The nanobody covers a mostly helical face of the bacterial small ribosomal subunit protein bS20, where lysines and arginines are interspersed with hydrophobic side chains. All structures and outcomes here are model predictions, and experiments might show something different.

The target sequence is: MAEEYMAHSKQALKRHRQSLKRRAHNRVIKSEIKTAVRKYRETVIKGEDAAKQLPTIDSRLDRAAKNGVIPRGRANRIKGRLRKFATAAGKTKTA

The starting nanobody is: QVQLVESGGGLAKPGGSLRLSCVATGTLDKIIIYGWYRQAPGKDRELVAEIDVRGGTNYADSVKGRFTISRDDAKNAVYLQMSDLKSEDTAVYYCNIELLDSVSLDGGDDRYWGQGTRVTVSS

Structure prediction before any mutation:
Amino acid sequence: MAEEYMAHSKQALKRHRQSLKRRAHNRVIKSEIKTAVRKYRETVIKGEDAAKQLPTIDSRLDRAAKNGVIPRGRANRIKGRLRKFATAAGKTKTA
Amino acid sequence: QVQLVESGGGLAKPGGSLRLSCVATGTLDKIIIYGWYRQAPGKDRELVAEIDVRGGTNYADSVKGRFTISRDDAKNAVYLQMSDLKSEDTAVYYCNIELLDSVSLDGGDDRYWGQGTRVTVSS
């Protein structure tokens, strides 16, 4: 009884420390994705071909989704939005 | 922080015109998309028009040929010129923006929204 209680308390402290490390790691992963997305968008805005950046961004999004850092549906939505942003077909200026 | 201020709404007669304005202020990164959405009573919010940083536009089918979106990047402003207004255009109109560094990784909204300006079209 007392030994089992002490093990549960020690286990709770370990989980807390691991939770802090996980959150810090997830913030790094998210920051790397945001940086890559920004660079992609900057390339598109310059009128340059950004297509070669997409495999790396897709891989980062897929890995983040697989590891539970972001929801899978969100990862898929971001992929689609990046491609739509690069597409100029069918749109013209009106002002 | 980012703040959007809409203006230009009001009462119009069928066939009339209104010009909506929206200015973004605060600590802004580059705006890459400006948009206008509307929501009529009891209906879902719907896209009206949007314009991107390269000048590409997208309009709802119901407003094509009647509404024109434009932007002024020096003022961080977007405009909606509404012509040939119809009763079905009655709604609260919301502007929004997406910034270059706007990406939500946790399922939230990627855009900043104004509080809306009411447009009423009645005979």
């Amino acid at each position: 009884m007392a030994e089992e209680y002490m093990a549960h308390s020690k286990q709770a402290l370990k989980r807390h420390r691991q939770s802090l490390k996980r959150r810090a790691h997830n913030r790094v992963i998210k920051s790397e994705i945001k940086t890559a997305v920004r660079k992609y968008r900057e390339t598109v805005i310059k009128g340059e071909d950004a297509a070669k950046q997409l495999p790396t961004i897709d891989s980062r999004l897929d890995r983040a989704a697989k590891n539970g850092v972001i929801p899978r549906g969100r990862a898929n939505r971001i992929k689609g939005r990046l491609r739509k942003f690069a597409t100029a077909a069918g749109k013209t200026k009106t002002a | 922080q980012v703040q959007l201020v809409e203006s230009g709404g009001g009462l119009a007669k069928p066939g009339g015109s209104l010009r909506l304005s929206c200015v973004a202020t605060g600590t802004l990164d580059k705006i890459i998309i400006y948009g206008w959405y509307r929501q009529a009573p009891g209906k879902d919010r719907e896209l009206v028009a949007e314009i991107d940083v390269r000048g590409g536009t997208n309009y709802a089918d119901s407003v094509k040929g009647r509404f024109t979106i434009s932007r002024d990047d020096a003022k961080n402003a977007v405009y909606l010129q509404m012509s040939d207004l119809k009763s079905e255009d009655t709604a609260v109109y919301y502007c929004n923006i997406e910034l270059l560094d706007s990406v939500s990784l946790d399922g939230g909204d990627d855009r900043y929204w104004g509080q809306g300006t009411r447009v009423t079209v009645s005979s």

Numbering runs sequentially along each chain, with no antibody scheme applied. At the outset, the binder's CDR3 lies across target K30, K34, R38, R41, R74 and R81, while CDR1 and CDR2 meet target R38, R41, I45 and F85. Each mutant is built on the baseline, meaning the best design so far, and compared with it.

## Position 105

Changing L to F at position 105, in CDR3, gives a predicted binder about as good as the baseline. The leucine rests against target K30, I33 and K34, and the phenylalanine keeps these neighbors while also reaching target I70 and I78. The site seems to have room for either hydrophobic side chain, but the wider contact brings no clear gain, so L105 stays.

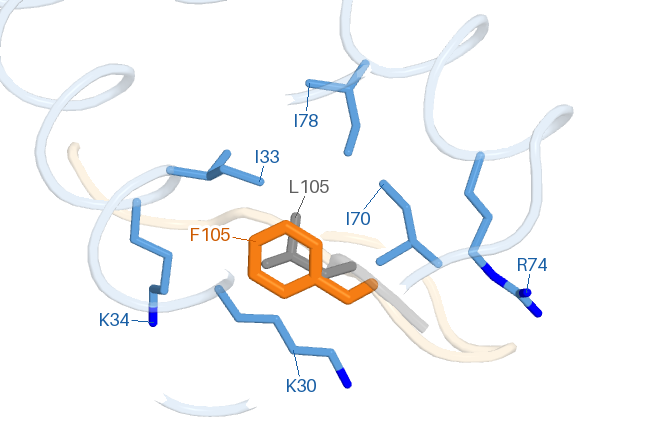
L105F beside target K30, I33, K34, I70, R74 and I78, with the old side chain gray, the new one orange and target residues blue. Only one of the repeated predictions is pictured each time, with dashes for its possible hydrogen bonds; only those that persist from model to model count as bonds in the text.

## Position 100

The mutant with L to I at position 100 should bind more tightly than the baseline. Both CDR3 side chains lie against target R38, R41 and E42, and both residues hydrogen-bond to R41 through their backbone.

The differences are elsewhere. Binder R54 trades its hydrogen bond to the target F85 backbone for one to the V44 backbone and settles against I45. Binder L105 reaches target I70, and binder D110 loses its salt bridge to target R74. Isoleucine branches close to the main chain and may seat the loop differently, though the local contacts cannot confirm that. I100 is carried forward.

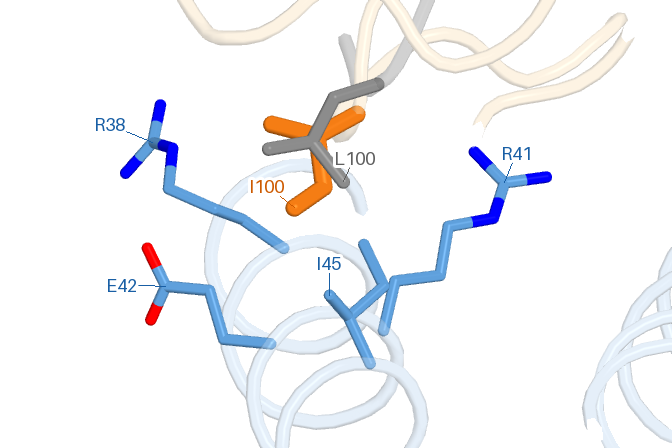
L100I with target R38, R41, E42 and I45.

## Position 57

With T to S at position 57, the estimated affinity is close to the baseline's. Neither residue keeps a lasting contact with the target from this CDR2 position, so removing a methyl group probably has little to disturb. T57 stays.

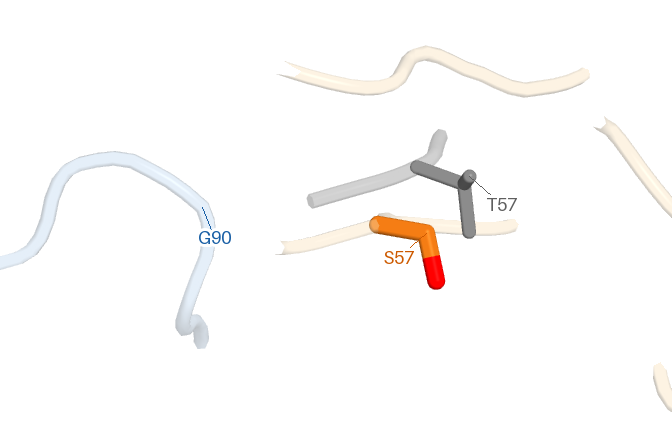
T57S with target G90.

## Position 56

When G to N at position 56 is introduced, the modelled complex is about as tight as before. The CDR2 glycine has no persistent partner, and the asparagine only brushes target A88, apparently too lightly to matter. The baseline keeps glycine.

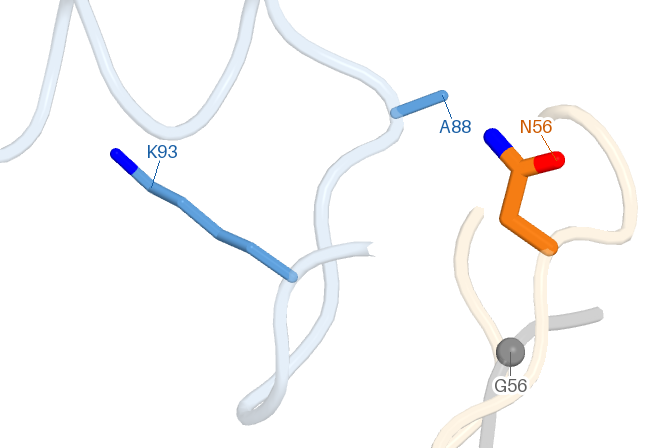
G56N with target A88 and K93.

## Positions 98 and 107

Combining E to W at position 98 with G to W at position 107 greatly weakens predicted binding. In the baseline, binder E98 forms salt bridges with target R41 and R81, and binder G107 just grazes target R74. The mutant cannot be placed reliably, so its contacts are unknown. Losing an acid between two arginines could be costly, as could crowding CDR3 with two indole rings, and the effects cannot be separated. Neither mutation is kept.

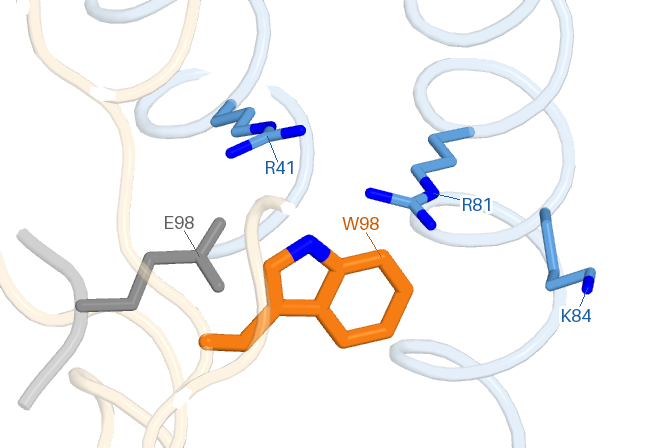
The E98W mutation with target R41, R81 and K84.

## Tryptophan at position 100

If the binder takes I to W at position 100, the complex is expected to form far less readily. The isoleucine fits against target R38, R41 and E42, whereas the tryptophan mutant has no dependable binding orientation. The indole is plausibly too large to sit there while the binder backbone holds its hydrogen bond to R41. I100 stays.

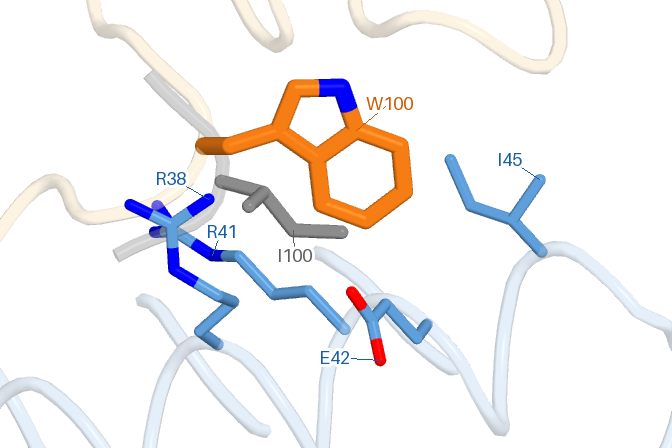
I100W with target R38, R41, E42 and I45.

## Phenylalanine at position 100

Changing I to F at position 100 gives a much poorer predicted binder than the baseline. Again, a well-defined fit against target R38, R41 and E42 gives way to an uncertain placement. Since leucine and isoleucine both fit and neither aromatic residue is tolerated, size and shape seem to count for more here than hydrophobicity alone. The mutation is dropped.

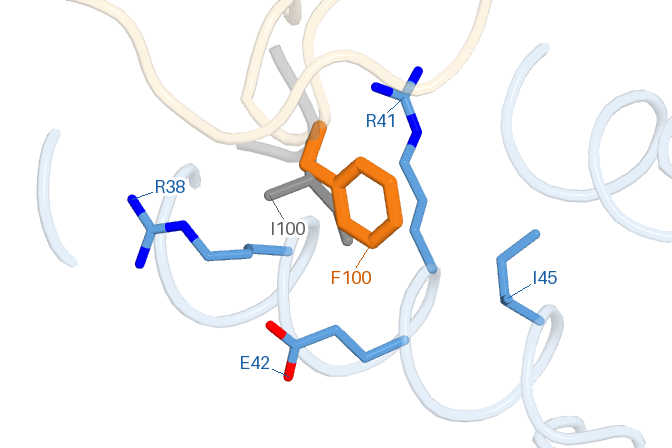
I100F with target R38, R41, E42 and I45.

## Position 99

The mutant with L to Y at position 99 should bind much as the baseline does. Both side chains make only glancing contact with target R41, which may be why this CDR3 position accepts a ring when its neighbor does not. Binder R54 loses its contacts with target V44 and I45 without evident cost. L99 stays.

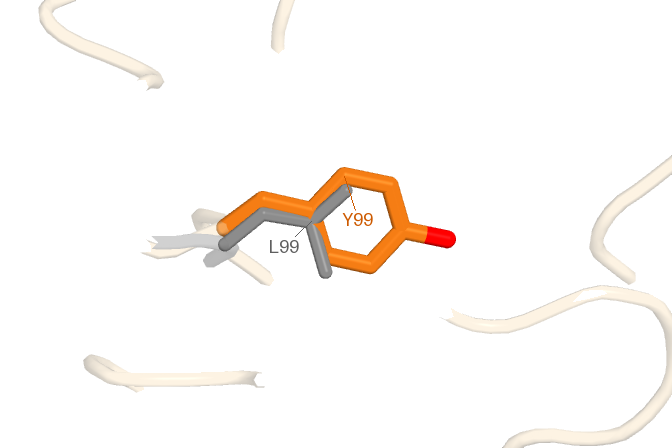
L99Y, with no target residue close enough to be drawn.

## Positions 99 and 101

With L to N at position 99 and D to L at position 101, the estimated affinity falls far below the baseline's. Binder L99 hardly meets the target, but binder D101 lies against target K34 and forms a salt bridge with R38. The mutant has no trustworthy bound structure. Removing an acid from this basic patch is an obvious suspect, although a polar residue at 99 might also unsettle the loop. Both mutations are dropped.

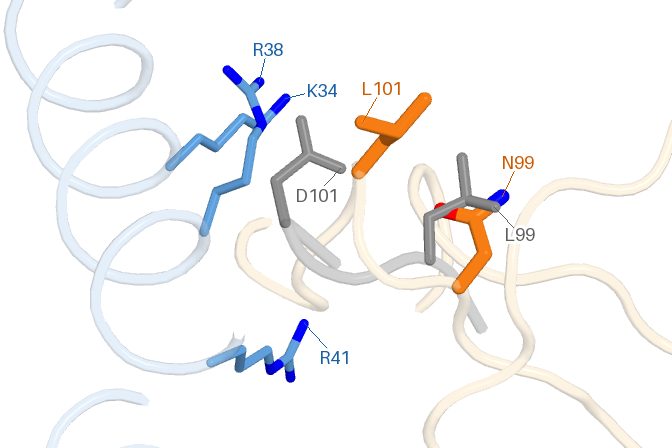
L99N and D101L with target K34, R38 and R41.

## Position 32

When I to D at position 32 is introduced, the predicted complex is much weaker. This CDR1 isoleucine nestles against target R41 and F85, and the aspartate mutant cannot be positioned with confidence. An acid near an arginine may look attractive, but the site probably needs nonpolar surface against the phenyl ring and the arginine's aliphatic stem. A carboxylate would be expensive to bury there. I32 stays.

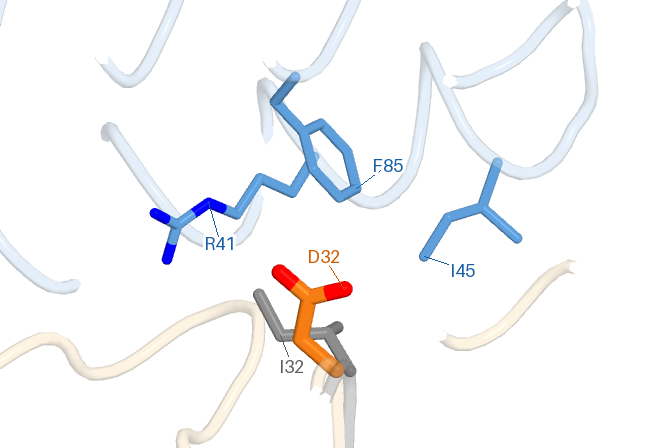
I32D laid onto the baseline's pose, with target R41, I45 and F85.

## Proline at position 104

S to P at position 104 improves predicted binding. The serine only skims target R74, R77 and I78, while the proline sits firmly against I78. Its ring offers a compact nonpolar surface and restricts the backbone, which may help hold CDR3 in its bound shape. Binder R54 loses its packing with target I45, yet the balance is favorable, and P104 joins I100 in the baseline.

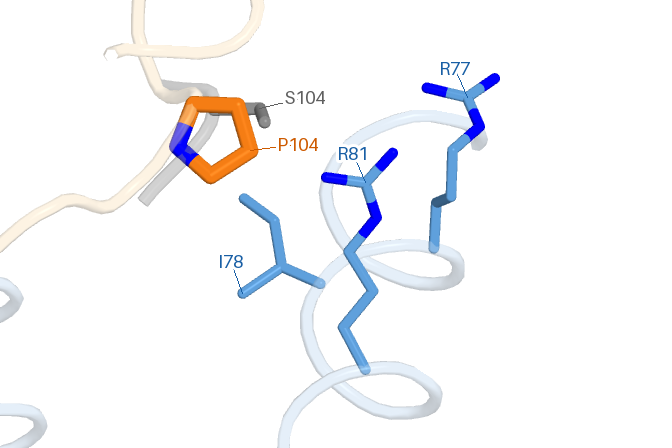
S104P with target R77, I78 and R81.

## Positions 54 and 56

If the binder takes R to H at position 54 together with G to N at position 56, the complex is expected to form more readily. In the baseline, R54 leans on target A89 and G56 scarcely reaches target T92. The histidine lies against target F85, A88 and A89 and hydrogen-bonds to the F85 backbone, while the asparagine hydrogen-bonds to the A88 backbone. Binder R111 also comes near target R81, a potentially repulsive pairing.

A compact ring and an amide seem well suited to a helical patch offering small side chains and accessible backbone. N56 alone made no clear difference on an earlier baseline, which hints at a role for histidine, but H54 is untested alone and the two may cooperate. Both are carried forward.

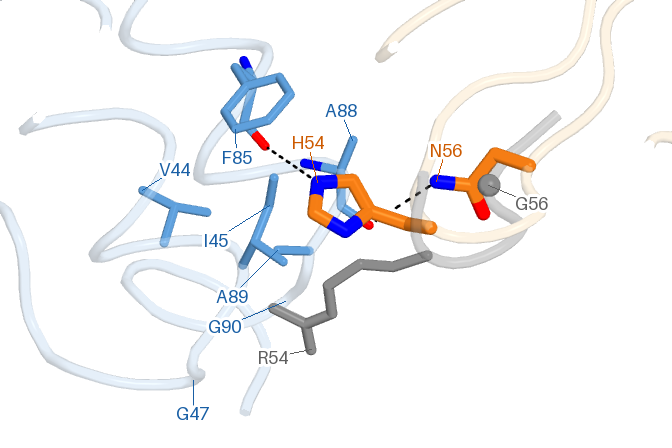
R54H and G56N with target V44, I45, G47, F85, A88, A89 and G90.

## Tyrosine at position 102

Changing S to Y at position 102 gives a better predicted binder than the baseline. Both CDR3 residues hydrogen-bond to target R41 through their backbone, and the ring adds no steady contact of its own. Binder R111 moves away from target R81, which may relieve repulsion, but binder E98 loses its salt bridge to target R41. These contacts do not clearly account for the gain. Y102 enters the baseline.

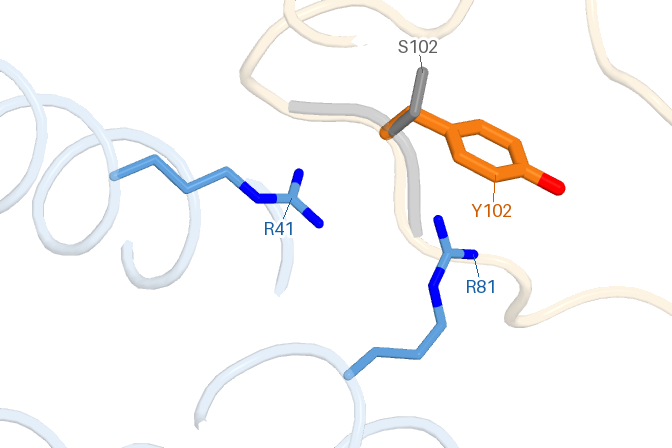
S102Y with target R41 and R81.

## Positions 100 and 106

The mutant with I to L at position 100 and D to G at position 106 should bind less tightly than the baseline. Leucine keeps the contacts with target R38, R41 and E42, but glycine gives up the aspartate's salt bridge to target K30. Binder L105 also loses a backbone hydrogen bond to target R74. The earlier preference for isoleucine suggests that the reversion contributes, and the missing charge and looser backbone may do so too. Neither mutation is kept.

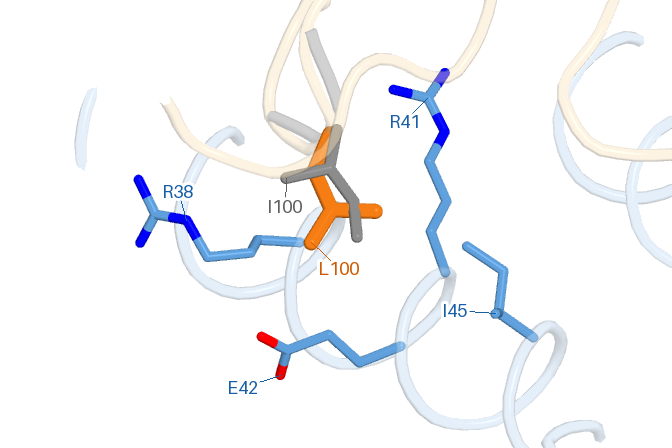
The I100L mutation with target R38, R41, E42 and I45.

## Positions 29 and 105

With D to W at position 29 and L to D at position 105, the estimated affinity is far lower than the baseline's. In CDR1, the salt bridge from D29 to target R38 disappears, and the tryptophan finds no stable partner. In CDR3, L105 lies against target K30, I33, K34 and I70, whereas the aspartate retains only a light touch on K30 and loses the backbone hydrogen bond to R74.

The whole binder shifts, parting its V103 from target K34 and its D106 from target K30. Either a lost ion pair or a charge on a hydrophobic patch could be responsible. Both mutations are dropped.

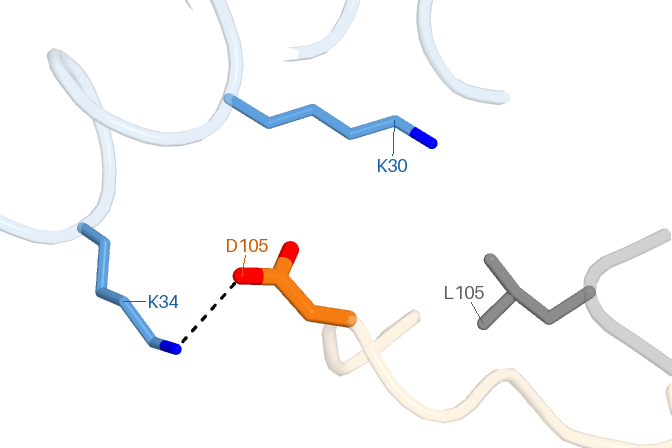
The L105D mutation with target K30 and K34, with the old binder laid onto the new pose.

## Leucine at position 102

When Y to L at position 102 is introduced, the modelled complex is much weaker. The backbone hydrogen bond to target R41 survives. Binder E98 even regains its salt bridge to R41, and binder P104 gains a backbone hydrogen bond to target R74. Over in CDR2, however, H54 loses both its packing and its hydrogen bond with target F85 and picks up I45.

Position 102 may therefore influence how the whole binder sits. Serine is tolerated too, so the lack of a ring cannot be the full explanation, and the local contacts offer no other. Y102 stays.

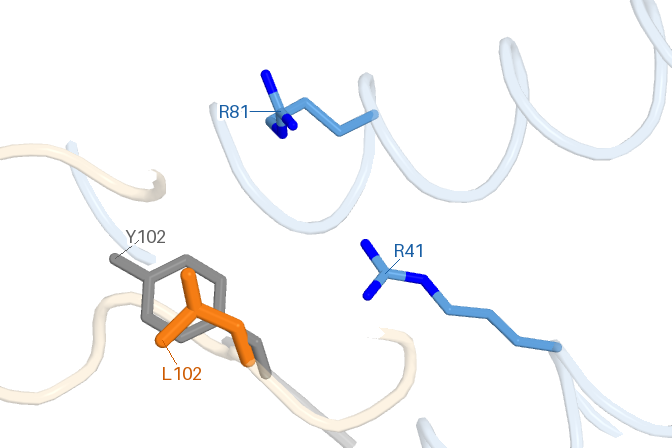
Y102L with target R41 and R81.

## Tryptophan at position 104

P to W at position 104 sharply reduces predicted binding. The proline sits on target I78, but the tryptophan lies against R81 instead, and binder V103 loses its hold on target K34. With serine tolerated and proline preferred, the likely reading is that this site suits a small residue and a bulky one displaces the loop. P104 stays.

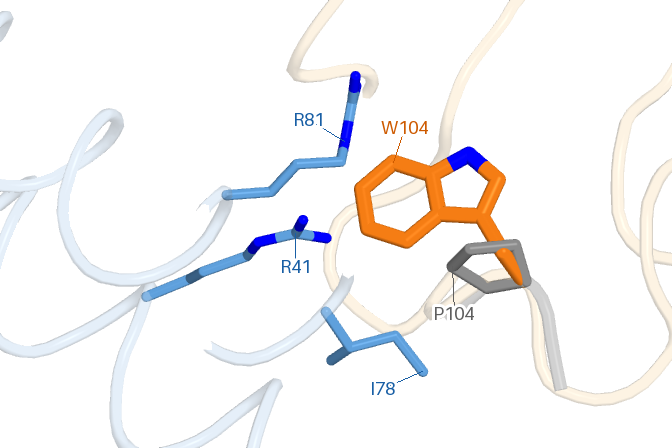
P104W with target R41, I78 and R81.

## The resulting design

The best design carries five mutations: R to H at position 54, G to N at position 56, L to I at position 100, S to Y at position 102 and S to P at position 104. It is predicted to bind far better than the starting nanobody, and its interface is modelled with confidence.

Its sequence is: QVQLVESGGGLAKPGGSLRLSCVATGTLDKIIIYGWYRQAPGKDRELVAEIDVHGNTNYADSVKGRFTISRDDAKNAVYLQMSDLKSEDTAVYYCNIELIDYVPLDGGDDRYWGQGTRVTVSS

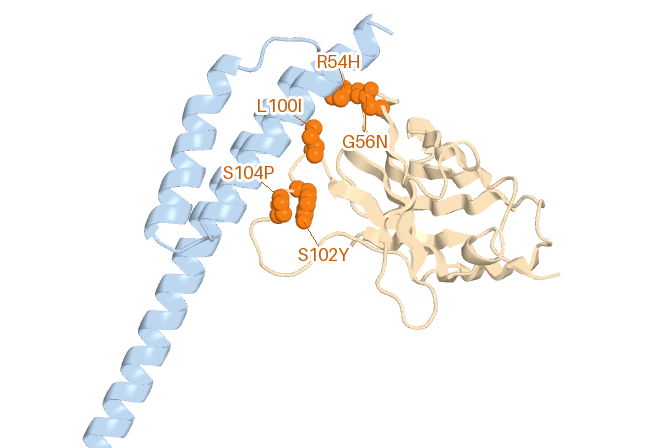
The final complex, with the target pale blue, the binder pale orange and side chains that differ from the start as orange spheres.

## What this target wants

The predictions favor a binder whose CDR3 carries most of the interface with close-fitting side chains. That means isoleucine at 100 against target R38, R41 and E42, proline at 104 on target I78, and a hydrophobic residue at 105 by target I33 and I70. Binder V103 lies between them, against target K34, V37 and I78. Tyrosine is preferred at 102, for reasons the contacts leave open.

Acids accompany this packing: binder D29 and D101 pair with target R38, E98 with target R81, and D106 with target K30. Every mutant lacking one of these acids is predicted to bind worse, though each also carries a second mutation. Around target F85 and A88, the models favor nonpolar I32 in CDR1 and the H54 and N56 pair in CDR2, which hydrogen-bonds to the target backbone. Binder positions 57 and 99 show some latitude.

The predictions argue against aromatic bulk at 100, tryptophan at 104, leucine at 102, and aspartate at 32 or, less certainly, 105. Basic as this surface is, the favored design keeps its acids where they meet charged groups and covers the hydrophobic patches with uncharged side chains of the appropriate size.